# Fitting a minibinder to a Knr4/Smi1-like domain

The surface in question belonged to a Knr4/Smi1-like domain-containing protein from Actinomycetes. It was a patch of strands and loops that mixed greasy side chains with acidic ones, and an 85-residue minibinder covered it mainly with its second and fourth helices. Every complex here was a model, and every binding outcome was predicted from those models rather than measured.

Target: MMTGMNTEACDPAELAALREIFASRSEALPPIGSDAVRSFEAEHGILLPEPYRTFVAEVCDGLRAGPPYYGLLPLTQTPDDWDSGGPERLLAEPFPLTAAWLWEAEGDEAALSEQEFEDRTAPVYDHGSLLLGTDGCGMYWHLIVTGPQRGHVWLIDENCAIPFGTRPGTCLMPGTPGFSGWVTRWAQGRSWFADA

Starting binder: MRRRFERLSDKEMIEFLRTNPDGWGIDASQIIRILIKLLRKGLISPEELLELLQNYAEHNENPADEDQVNPLIEKATFIYELFFK

Each mutant was made from the best design so far, the incumbent, and compared with it.

## Mutant 1

K75A+F78E scored below the starting binder, and no reliable pose emerged. On helix 4, K75 had formed a salt bridge with the target's D157, while F78 lay against its I162, L172, M173 and F193. Removing that bridge and putting a charge among greasy residues could both have hurt.

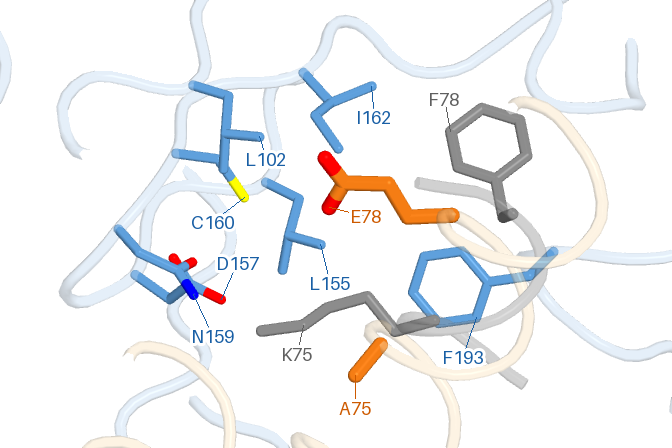
K75A+F78E overlaid on the earlier pose near the target's D157, I162 and F193, with old side chains gray, new ones orange and target residues blue. Throughout, dashed lines are the polar contacts of just the one model drawn; the discussion ignores those that don't recur across predictions.

## Mutant 2

I32Y+I36M+L72A+E74K weakened predicted binding and left the pose uncertain. I32 had only grazed the target, but I36 had touched its L102, L72 its C137 and M139, and E74 had hydrogen-bonded to its S191. The cost could not be assigned to one mutation.

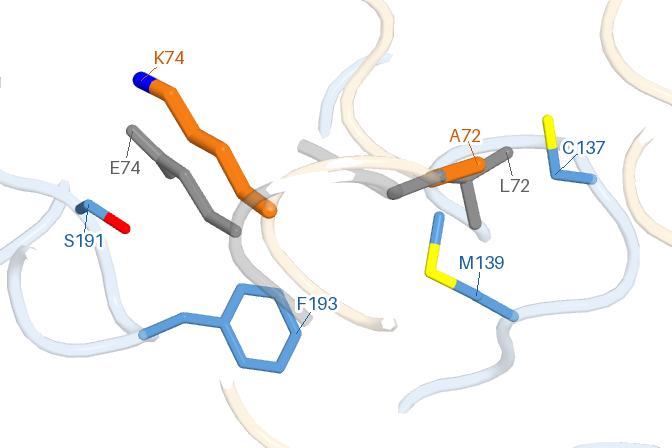
L72A and E74K beside the target's C137, M139, S191 and F193.

## Mutant 3

D67E+K75Y brought a predicted gain and became the incumbent. Y75 kept the lysine's contacts with the target's M139, L155 and F193, and exchanged the salt bridge for hydrogen bonds to D157 and N159. A ring tipped with a hydroxyl plausibly suited this partly greasy, partly polar site. E67 loosened its contact with the target's Y69.

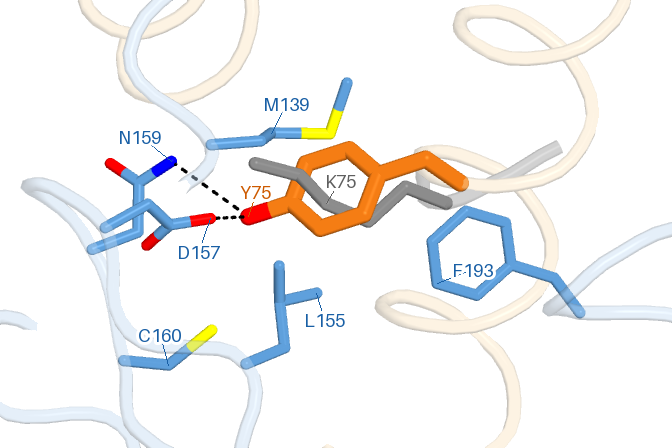
K75Y among the target's M139, L155, D157, N159 and F193.

## Mutant 4

M1F+R3F+R33M+E74R left predicted binding essentially unchanged, so the incumbent stayed. In a shifted pose, F1 reached the target's Y125 and E158, while F3 made no lasting contact. M33 gave up a salt bridge to the target's E104, and R74 a hydrogen bond to its S191. Gains and losses may have cancelled.

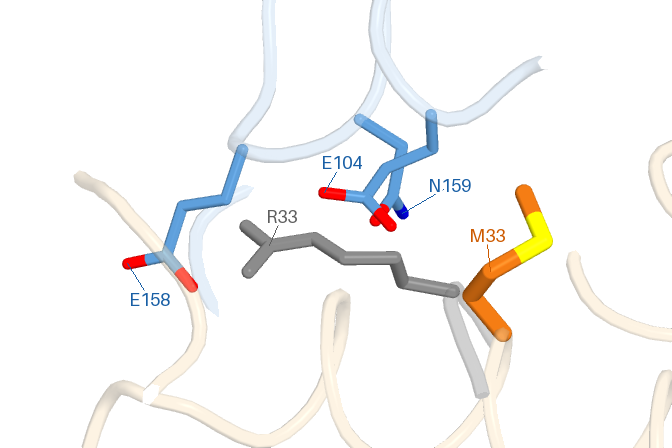
R33M near the target's E104, E158 and N159.

## Mutant 5

T19E+N20G+Q68E+P71R was predicted to boost binding and was carried forward. Positions 19 and 20 stayed off the interface. The pose shifted, and E68 hydrogen-bonded to the target's Y70 and C137 backbone. Where proline had scarcely made contact, R71 reached the target's Y69 and bonded to the D135 backbone, its charge suiting that acidic neighbor.

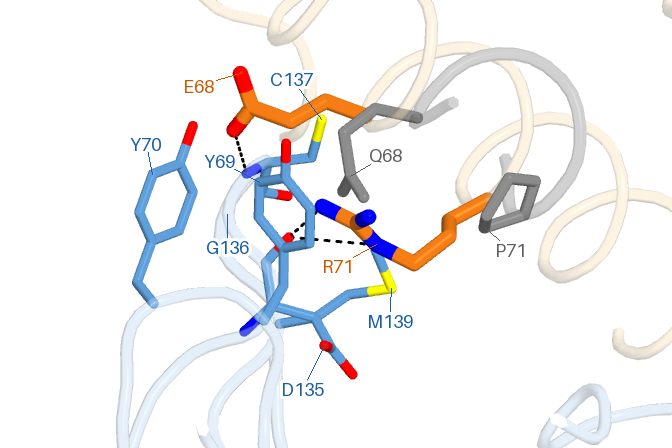
Q68E and P71R beside the target's Y69, Y70, D135 and C137.

## Mutant 6

I14A+S29M+I36Y scored above the incumbent and replaced it. On helix 2, S29 had touched the target's E158. In the new pose, M29 stretched across C137, M139, D157 and E158, with a backbone hydrogen bond to N159. That wider coverage was the likeliest benefit, since neither A14 nor Y36 held a contact.

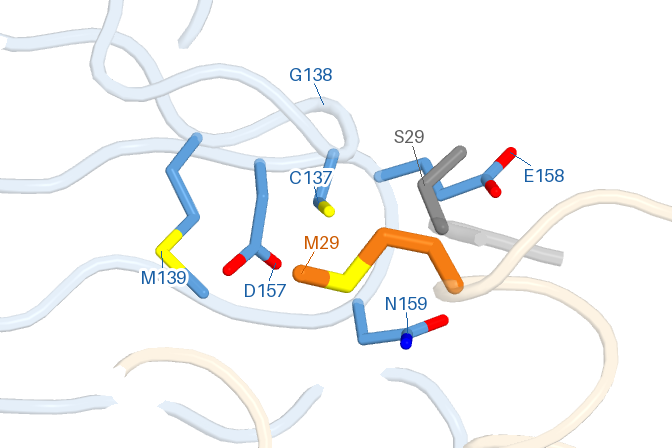
S29M against the target's C137, M139, D157, E158 and N159.

## Mutant 7

With E68L+L72M+E74Y came a large predicted loss and no dependable pose. The two glutamates had hydrogen-bonded to the target's Y70 and S191, and L72 had rested on its C137. Leucine at 68 could not have supplied the same bond, although any of the three changes might have mattered.

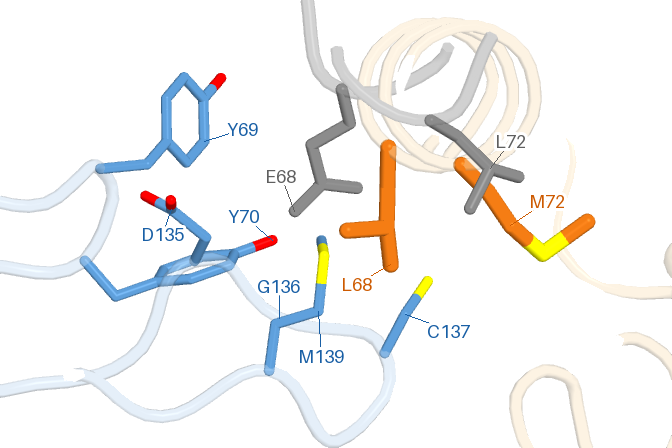
E68L and L72M near the target's Y69, Y70, C137 and M139.

## Mutant 8

R40K+Y75W+F83M was much less likely to bind, by the model. K40 moved from the target's E106 to E104 and A105. W75 kept the bond to the target's D157 and touched more residues than tyrosine had. M83, however, largely let go of the target's A100, W101 and L102, which may have outweighed that extra contact.

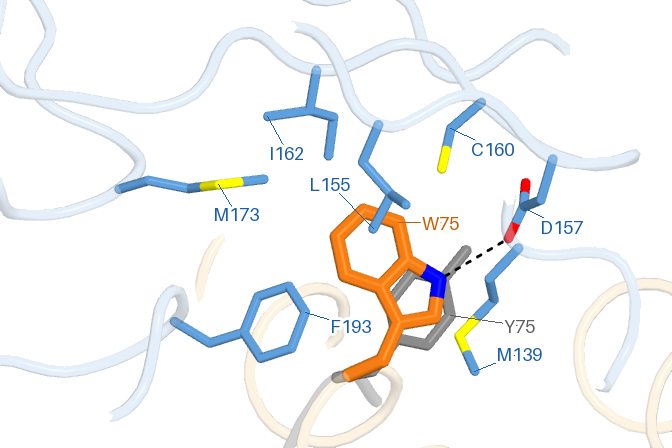
Y75W among the target's M139, L155, D157, I162, M173 and F193.

## Mutant 9

Predicted binding was far weaker for R71N+L72I+Y75W, which had no convincing pose. Asparagine could not reproduce the salt bridge that R71 now made with the target's D135. Isoleucine changed the shape facing the target's C137, and tryptophan may have crowded the site beside its D157.

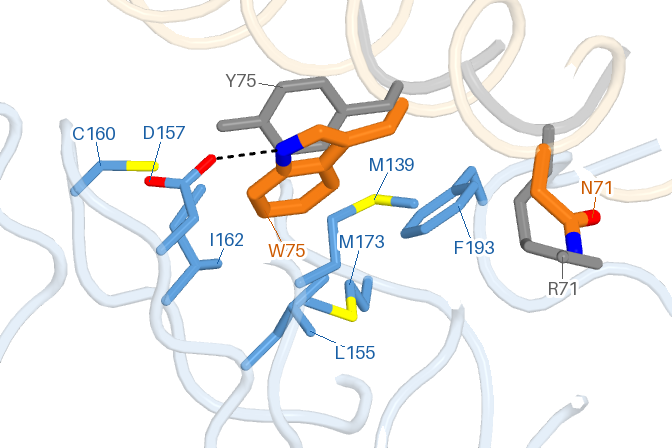
R71N and Y75W, shown with the target's M139, L155, D157 and F193.

## Mutant 10

M29L+R71Y+Y75F+F84H scored far below the incumbent. The pose moved, and L29 retained only the target's C137. Y71 hydrogen-bonded to the target's D135 but lacked the charge for a salt bridge. F75, having no hydroxyl, lost the target's D157, and H84 left its L102. Several attachments had thus loosened together.

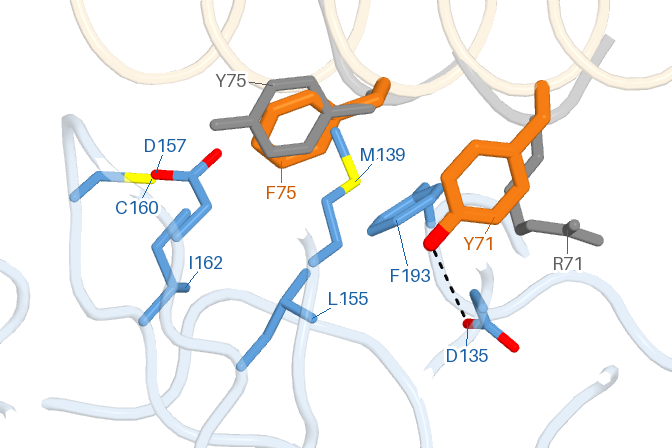
R71Y and Y75F near the target's D135, M139, D157 and F193.

## Mutant 11

K41R+D65G+E67R was predicted to diminish binding. Position 41 had contributed little contact, and R67 still leaned on the target's Y69. The clearest local change was in the loop before helix 4, where glycine surrendered D65's packing and hydrogen bond with that tyrosine.

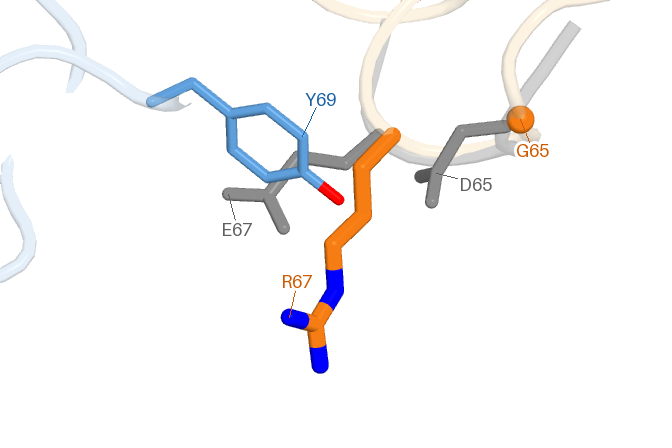
D65G and E67R beside the target's Y69.

## Mutant 12

E74M+F78L+F83M produced a steep predicted loss, with no trustworthy pose. Methionine removed the carboxylate that had bonded to the target's S191. The other replacements stayed hydrophobic but lacked the flat rings that had covered the target's patches around I162 and W101, suggesting that greasiness alone was not enough.

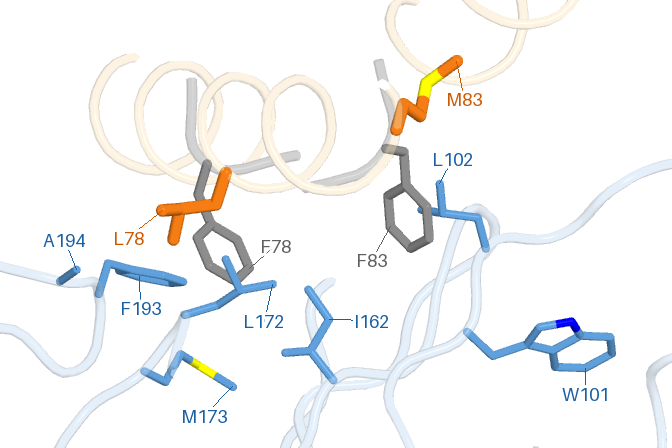
F78L and F83M near the target's W101, L102, I162, L172 and F193.

## Mutant 13

For D65G+E67D+E74K, predicted binding was much weaker. G65 again lost the target's Y69, and the shorter D67 only brushed it. K74 dropped the hydrogen bond to the target's S191 and most contact with F193. Binder residues M29 and R33 also lost their bonds to the target's N159, so the disturbance spread.

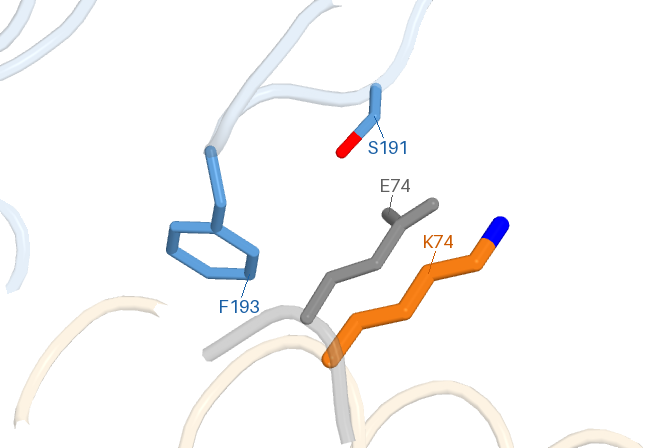
E74K beside the target's S191 and F193.

## Mutant 14

D22V+I26F scored level with the incumbent and was not kept. Neither loop position held a contact before or after. Elsewhere, the binder's I79 gained the target's L102 while its L82 lost the target's L172.

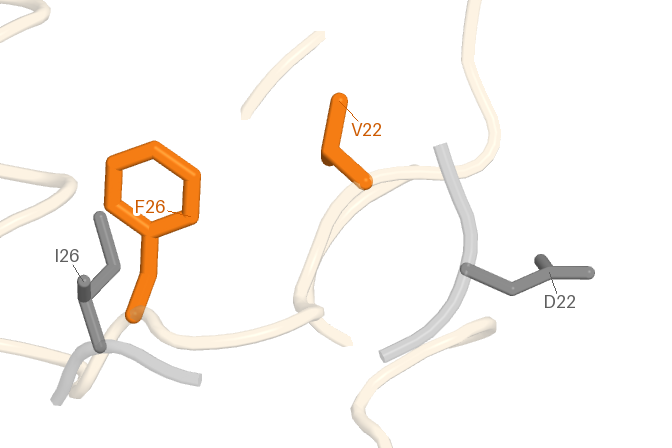
D22V and I26F, with the old binder overlaid on the new pose and no target residue near enough to draw.

## Mutant 15

A28M+E67D+I79L was predicted to diminish binding sharply. M28 lost alanine's contact with the target's C137, although D67 still touched its Y69 and L79 settled against its C160. The binder's R33 also lost its links to the target's E158 and N159, hinting that helix 2 sat less well.

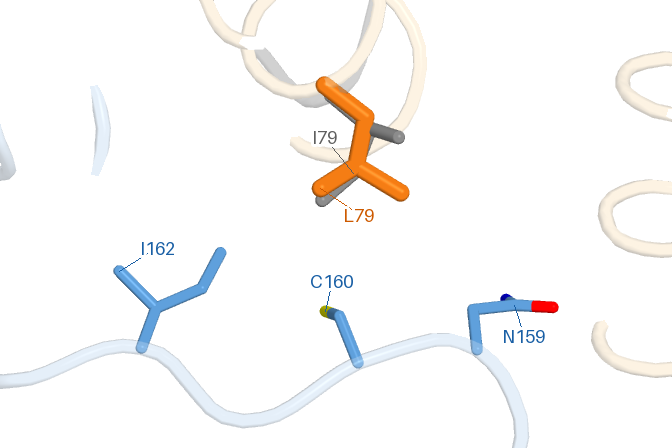
I79L near the target's N159, C160 and I162.

## Mutant 16

P21N+D22V+A28I delivered a large predicted gain and became the incumbent. Positions 21 and 22 remained off the interface, I28 touched the target's C137 as alanine had, and the binder's I79 picked up the target's L102. A snugger fit or a better-shaped loop was possible, but the contacts did not explain so large a change.

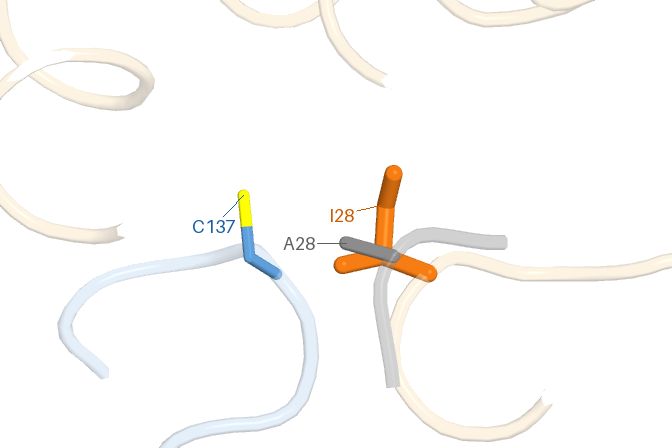
A28I against the target's C137.

## Mutant 17

R3K+D27A+D65P+Y75H was far less likely to bind, by the model. Position 3 stayed off the target, and A27 removed a like charge near its E158. P65 lost the hydrogen bond to the target's Y69, while the smaller H75 kept its D157 but lost C160. The binder's R71 also lost its bond to the target's D135 backbone. These losses apparently outweighed any electrostatic relief.

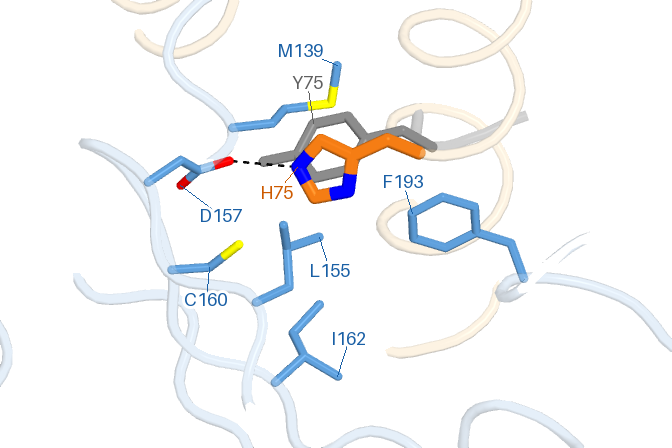
Y75H among the target's M139, L155, D157, C160 and F193.

## What this target wanted

The best design was mutant 16, which also carried the mutations of mutants 3, 5 and 6. It scored far above the start, with a confidently modelled interface.

Final binder: MRRRFERLSDKEMAEFLREGNVGWGIDIMQIIRILYKLLRKGLISPEELLELLQNYAEHNENPADEEEVNRLIEYATFIYELFFK

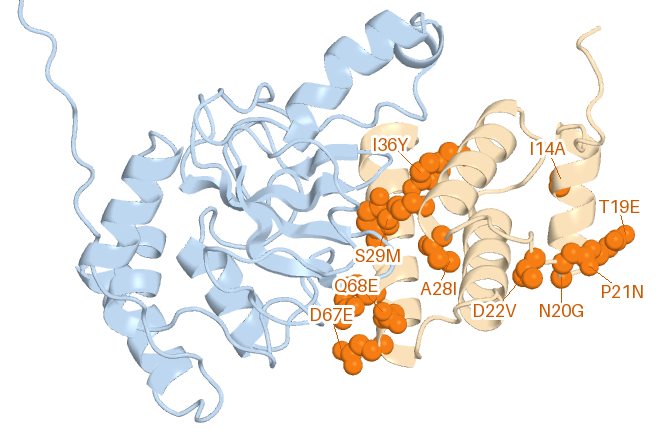
The final complex, with the target pale blue, the binder pale orange and side chains that differ from the start as orange spheres.

Because mutations always came in groups, each preference was an inference. The predictions favored an aromatic core on helix 4: Y75 packing on the target's M139, L155 and F193 while bonding to D157, F78 covering its I162, L172 and M173, and F83 covering its A100, W101 and L102. Hydrophobic L72, I79 and F84 flanked that core.

Around it, the predictions favored polar partners: the binder's D65, E67 and E68 at the target's Y69 and Y70, and R71 paired with its D135. The binder's E74 bonded to the target's S191, though one mutant with arginine there broke even. On helix 2, the favored design placed I28 on the target's C137, M29 across its D157 and E158, and R33 and R40 against its acidic E158 and E106.

The changes to avoid, by the model, were replacing the rings at binder positions 78 and 83, exchanging Y75 for another aromatic, altering L72, and giving up D65 or R71. Every mutant that did one of these scored below its incumbent.